# Side-chain swaps in a nanobody against ribosomal protein eL30

The target was eL30, a protein of the large ribosomal subunit, from flowering plants. Its site combined helical surface with neighbouring loops, offering both nonpolar and charged groups.

Target sequence: MVAAKKTKKTHESINNRLALVMKSGKYTLGYKTVLKSLRSSKGKLIIIANNCPPLRKSEIEYYAMLAKVGVHHYNGNNVDLGTACGKYYRVCCLSIVDPGDSDIIKTLPGDQ

Starting nanobody: QLQLVESGGGLVQAGGSMRLSCAASGTFNIIGMGWHRQAPGKQRELVARIASRATYYDDSVKGRFTISRDNTKNTVYLQMNSLKVEDTAVYYCAAVVEEYTGGSPKDKVYWGQGTQVTVSS

This is the structural model for those sequences.
């Protein structure tokens, strides 16, 4: 096996890891589907944009705590997060169900 | 009202490099900019996009193309290296603008006129 093209040389950004999840993994985007993924025990890591409305953020954090799922607070707004996901629309939060080929869960364990 | 002016396209040999520029005119809250392309007989596809803290590249150009932005000039660039014949297309600049109507923000996408990039073998 030749070296993987996504092998990190110094610091691979979270954005590159997210793009790989979008291509090779399973995920859901948006508040309602994030909560659904937590209730159904399918979410493995939650990512929340820095301008997610505070009540929504708190609710997601609460359900993630109950489900023992990590939450990463993305260093960017919902436009930045949407762009990182390869979308032309804003993404305020997302749930990674299956990271696919990405090492994002290992490198971003989330809040405890 | 927002006008996007692309420049830098043309003819280049395979393996060569080219830099596209797109300048936005006017005073607008531009929250993201990007490049799309449309090859003959194909649908327009996203090539690269940049926001304040994130970039995206299509797999077909990753590692060869670099998007960058100069906010002081409201200008986005696409540096295209190691060009292939498959990169031949009309390249369109796009900007996402946050506009307020009645105090509520709404996103609007503006497009440039396109610039031809032709890669010959």

All structures and binding outcomes described here were computed by a model, and none was measured. Residues are numbered sequentially along each chain, not by an antibody scheme. Each trial altered the nanobody and was compared with the reference, the best design up to that point.

## 1. A51M+R53H

In CDR2, A51 lay against target D80 and T83, while R53 contacted target N15, N75 and D80. Swapping both reduced predicted binding. The model could not place the variant reliably, and neither swap could be blamed individually.

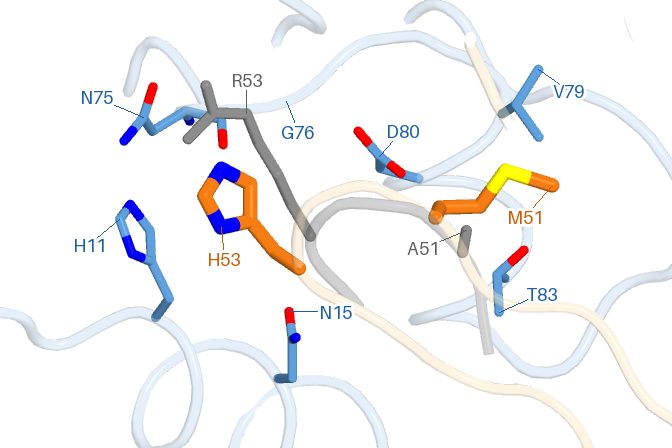
A51M+R53H near target N75, D80 and T83, with old side chains gray, new ones orange and target residues blue. Throughout, dashed lines are the polar contacts of just the one model drawn; the text goes by what most predictions agree on, which may be fewer bonds.

## 2. A54L

A54, also in CDR2, nestled against target D80, T83 and A84. Leucine here was predicted to impair binding. No dependable complex emerged, possibly because leucine needed more room than this helical surface allowed.

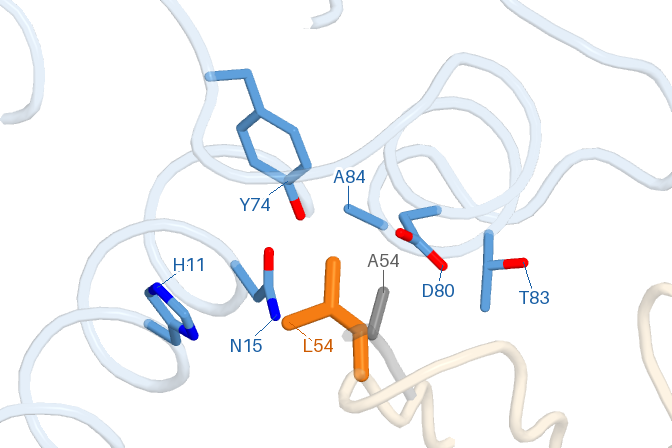
A54L beside target D80, T83 and A84.

## 3. A51Q

This swap changed only the alanine facing target D80 and T83. By the model, the variant was less likely to bind. Its placement was uncertain, but glutamine may have been too long for the space.

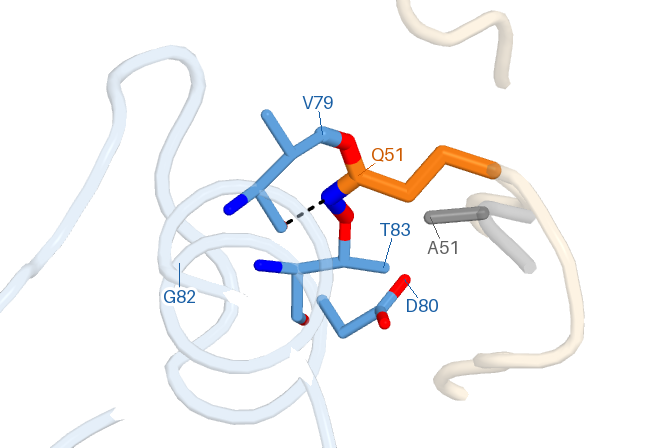
A51Q beside target D80 and T83.

## 4. S52N+A54R

S52 in CDR2 hydrogen-bonded to target D80 through both side chain and backbone, and A54 touched the same aspartate. Predicted binding was weaker with the pair. The model found no convincing arrangement. Arginine can pair with aspartate, but either enlarged side chain may have crowded this close contact.

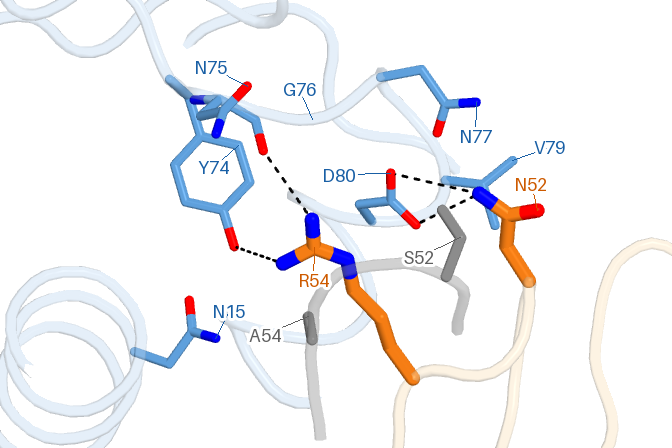
S52N+A54R near target N15, Y74 and D80.

## 5. A51K

Lysine replaced the alanine next to target D80 and T83. The swap was expected to hurt binding, and it left the nanobody without a reliable position. As with glutamine, size was the likely problem, even with a charge complementary to D80.

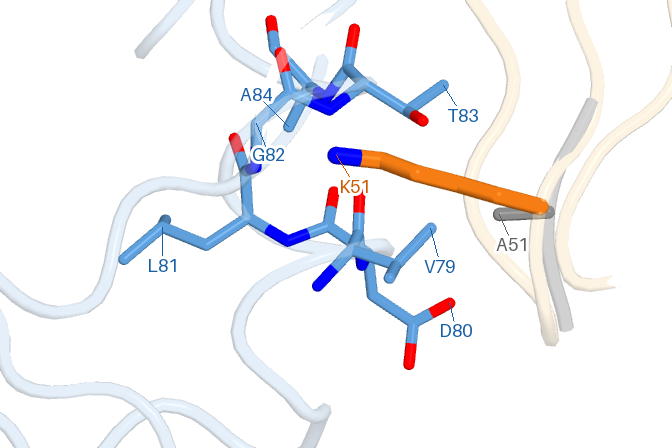
A51K, laid onto the earlier design's pose, near target D80 and T83.

## 6. G32N+Y56F

G32 in CDR1 had no consistent target contact, and Y56 in CDR2 rested on target T83 and G86. Predicted binding improved, and this variant became the reference.

N32 brushed target V79, T83 and Y88, while F56 settled against target A19, C85 and G86. Elsewhere, binder V109 reached target Y88, and binder R49 lost its hydrogen bond to the target K87 backbone. Removing the hydroxyl may have suited the ring to a nonpolar patch, though the trial did not separate the two swaps.

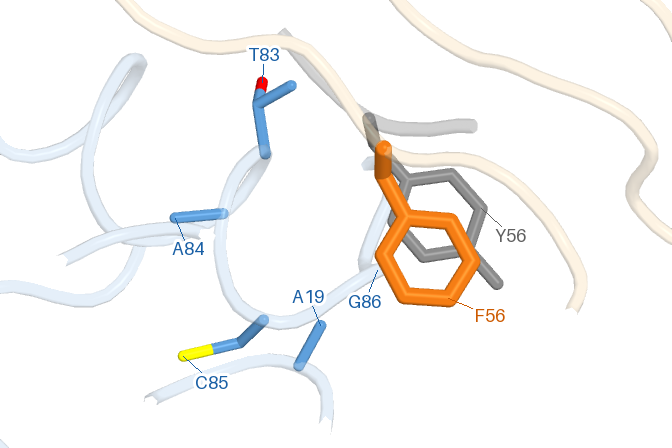
Y56F near target A19, C85 and G86.

## 7. R53G+E98Q

R53 hydrogen-bonded to target N75 and leaned on D80, while E98 in CDR3 formed a salt bridge with target R90. Together the swaps reduced predicted binding. G53 kept only the backbone bond to D80, and Q98 scarcely reached R90. Either loss could have mattered, and a new hydrogen bond from binder K62 to target N16 evidently did not compensate.

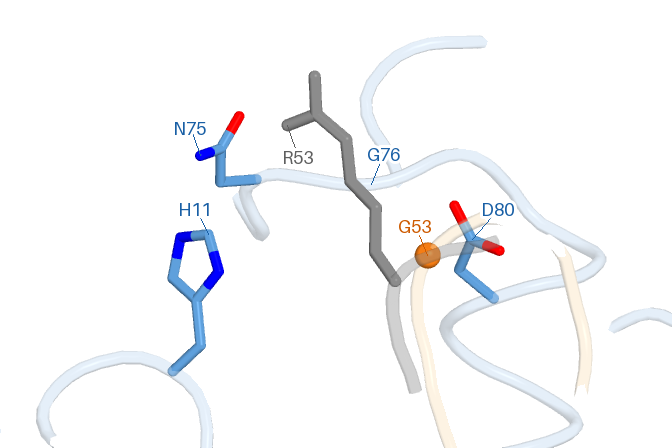
R53G near target N75 and D80.

## 8. R49I

R49 in CDR2 lay against target T83 and Y88. With isoleucine, predicted binding was far stronger, and the swap was carried forward.

I49 touched target T83, G86, K87 and Y88. Binder framework residue H36 now pressed against Y88 and hydrogen-bonded to it, although binder V109 lost that contact. Binder N32 also closed in on target V79. A compact hydrophobic side chain probably fitted this loop better than a long, charged one, letting its neighbours approach.

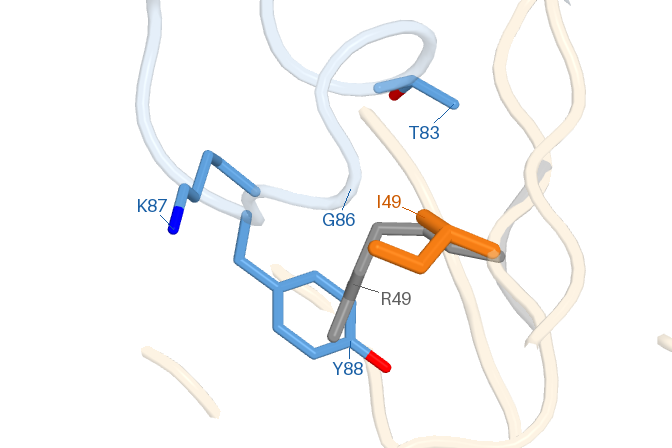
R49I among target T83, G86, K87 and Y88.

## 9. V96L

V96 in CDR3 sat against target Y88. The model judged the leucine variant less likely to bind. L96 still touched Y88, and the backbone of binder G34 gained a hydrogen bond to it, so the contacts did not explain the decline.

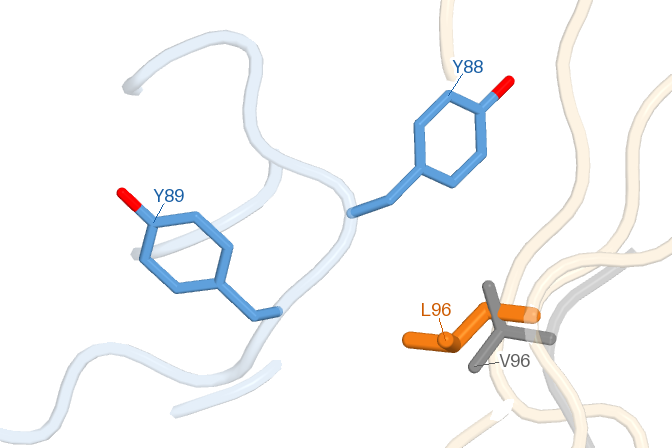
V96L beside target Y88 and Y89.

## 10. N32Y+D107Y

N32 touched target V79 and hydrogen-bonded to T83, while D107 in CDR3 made a salt bridge with target R90. The two tyrosines were predicted to impair binding severely.

Y32 contacted target V79, Y88 and Y89 and bonded to the backbone of Y89 and R90. Y107 met Y89 and hydrogen-bonded to R90, but the salt bridge was gone. Binder S52 and R53 also lost contacts with target D80 and N75. These losses apparently outweighed the added aromatic surface.

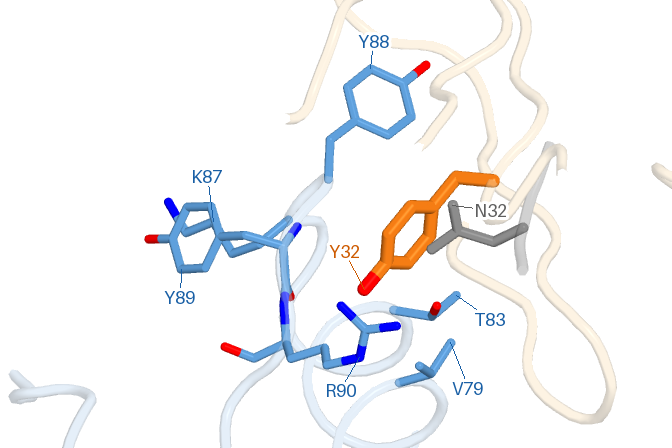
N32Y near target V79, Y88, Y89 and R90.

## 11. N32Q

Glutamine lengthened the amide side chain that met target V79 and T83. Predicted binding was essentially unchanged, so the reference kept N32. Q32 preserved both contacts, reached target Y88 and bonded to the K87 backbone. The cost of ordering a longer side chain may have cancelled those gains.

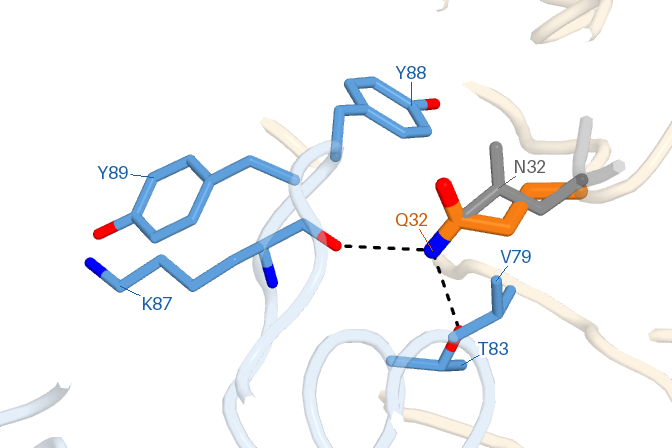
N32Q near target V79, T83, K87 and Y88.

## 12. I49R+R53V

I49 lay against target T83 and G86 to Y88, and R53 engaged target H11, N75 and D80. Predicted binding was greatly reduced, with no trustworthy complex to inspect. Restoring R49 probably undid the gain of trial 8, while valine's share remained unknown.

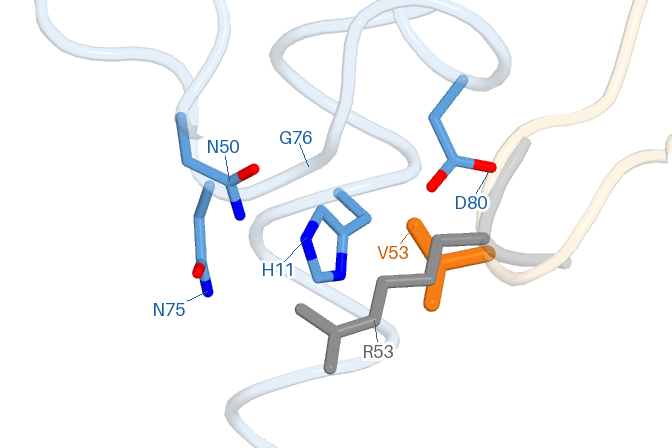
R53V near target H11, N75 and D80.

## 13. I49P

Proline replaced the isoleucine touching target T83, G86, K87 and Y88. This was expected to hurt binding. P49 retained only T83 and Y88, and binder H36 lost its hydrogen bond to Y88, although other binder residues gained contacts there. Proline was probably too short to cover the loop.

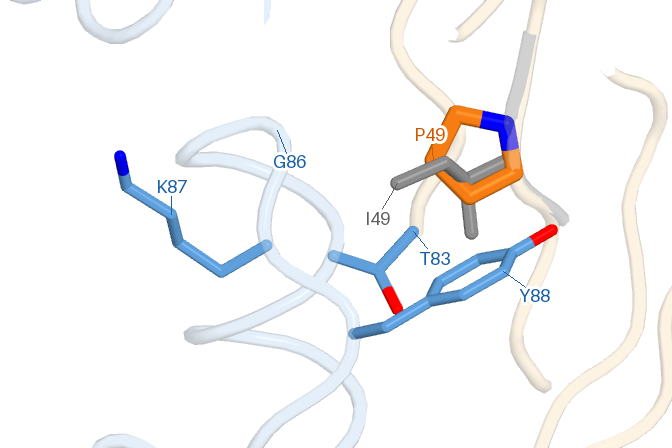
I49P among target T83, G86, K87 and Y88.

## 14. F56N

The F56 ring covered target A19, C85 and G86. Asparagine made predicted binding much weaker. N56 kept G86 and hydrogen-bonded to the target A84 backbone, but no longer reached A19 or C85. A polar bond seemed a poor substitute for burying that nonpolar patch.

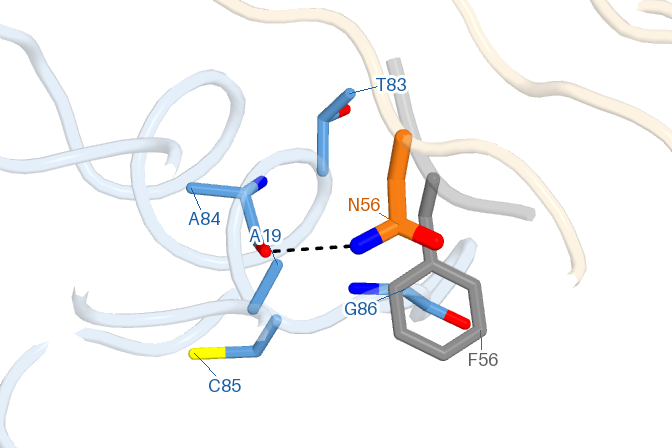
F56N near target A19, A84, C85 and G86.

## 15. A51S+F56N

In the reference, A51 touched target T83, and F56 met target A19, C85 and G86. The pair reduced predicted binding.

N56 behaved as before, while S51 kept T83 and added a hydrogen bond to target D80. Binder S52 now bonded to D80 through its side chain instead of its backbone. The drop was milder than with F56N alone, suggesting that the small serine fitted and offset some of the loss.

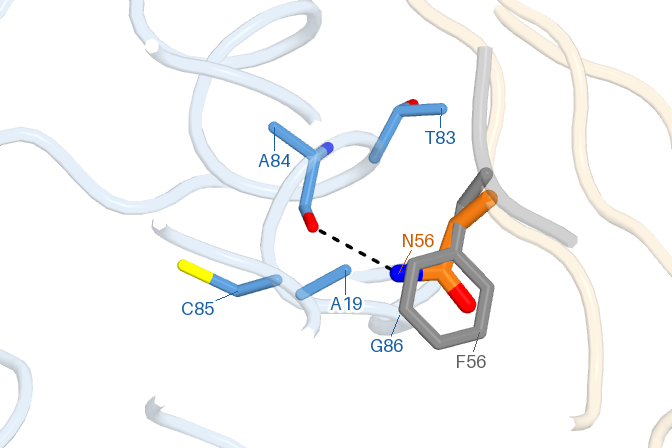
F56N in the double variant, near target A19, A84 and G86.

## 16. I50V

I50 in CDR2 only grazed target T83. Valine left predicted binding about the same and was not kept. V50 made the same glancing contact, so the missing methyl group probably contributed little.

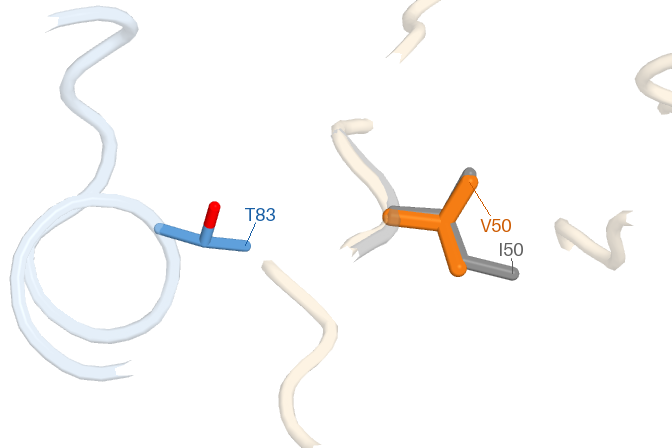
I50V beside target T83.

## 17. A54G

Glycine removed the methyl group that met target D80, T83 and A84. By the model, binding became far less likely. G54 had only faint contacts with target N15, Y74, D80 and T83. Taken with the leucine result, this suggested an alanine-sized hollow, though glycine may also have loosened the loop.

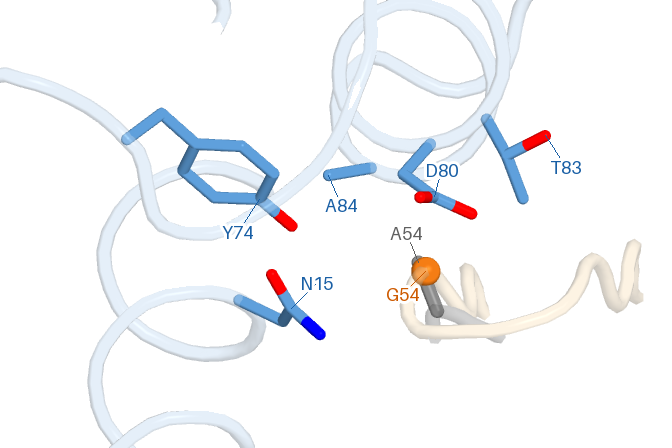
A54G near target D80, T83 and A84.

## 18. V109L

V109 in CDR3 had no lasting target contact in the reference. Leucine was predicted to improve binding, and the variant became the new reference. L109 rested against target Y88, and binder N32 gained a hydrogen bond to that residue's backbone. The extra reach likely helped enclose the tyrosine ring.

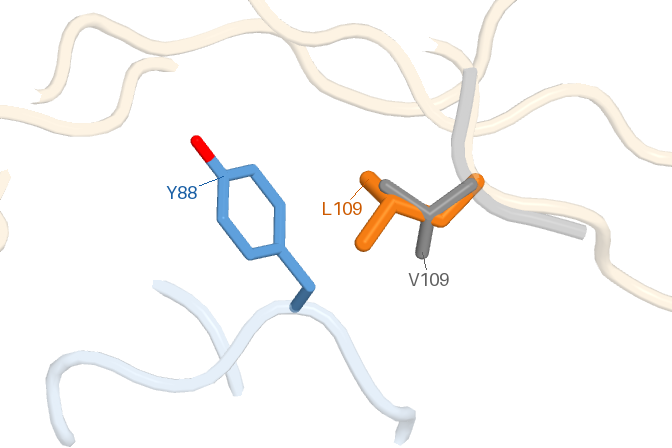
V109L beside target Y88.

## 19. V96E

Glutamate replaced the valine against target Y88. Predicted binding was sharply reduced. E96 still touched the ring, but binder N32, now lying against Y88, lost its contact with target V79 and its hydrogen bonds to T83 and Y88. Burying a charge here was probably costly.

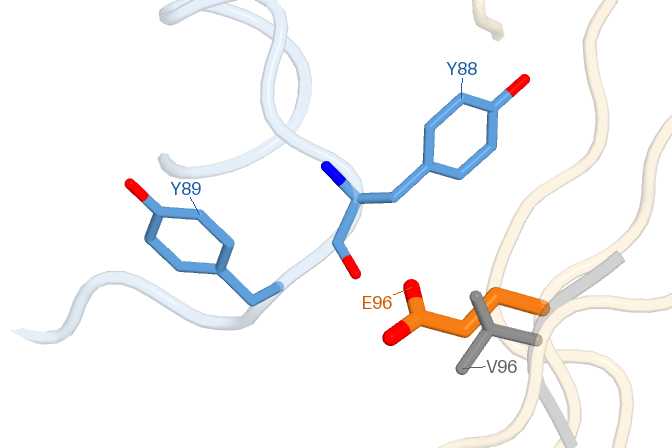
V96E beside target Y88 and Y89.

## What the predictions favor

The best design carried G32N+R49I+Y56F+V109L. Its predicted binding was far stronger than that of the start, and its interface was modelled with confidence.

Final nanobody: QLQLVESGGGLVQAGGSMRLSCAASGTFNIINMGWHRQAPGKQRELVAIIASRATFYDDSVKGRFTISRDNTKNTVYLQMNSLKVEDTAVYYCAAVVEEYTGGSPKDKLYWGQGTQVTVSS

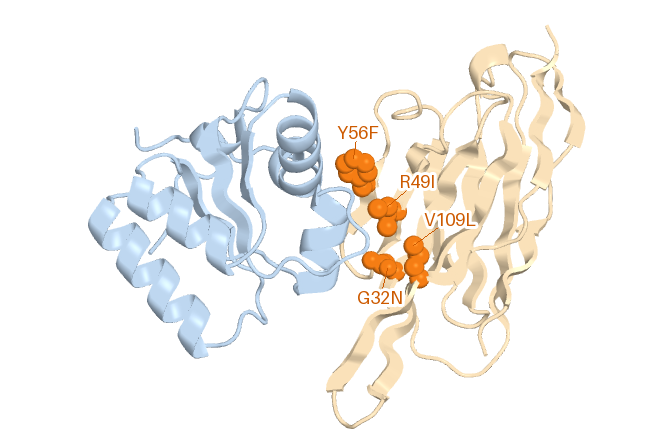
The final complex, with the target pale blue, the binder pale orange and side chains differing from the start as orange spheres.

The predictions favor hydrophobic side chains around target Y88, supplied by binder I49, V96 and L109, with hydrogen bonds from H36 and an amide at position 32. They also favor phenylalanine at binder position 56, over target A19 and C85.

Against the target helix bearing D80 and T83, the model prefers a small residue at binder position 51 and alanine at 54, with S52 and R53 providing hydrogen bonds. Salt bridges complete the modelled interface, from binder E98 and D107 to target R90 and from binder D59 to target K23.

In the binder, the predictions argue against long side chains at 51 or 54, glycine at 54, arginine or proline at 49, asparagine at 56, and leucine or glutamate at 96. Keeping S52, R53, E98 and D107 also looks prudent, although each was swapped only alongside another residue.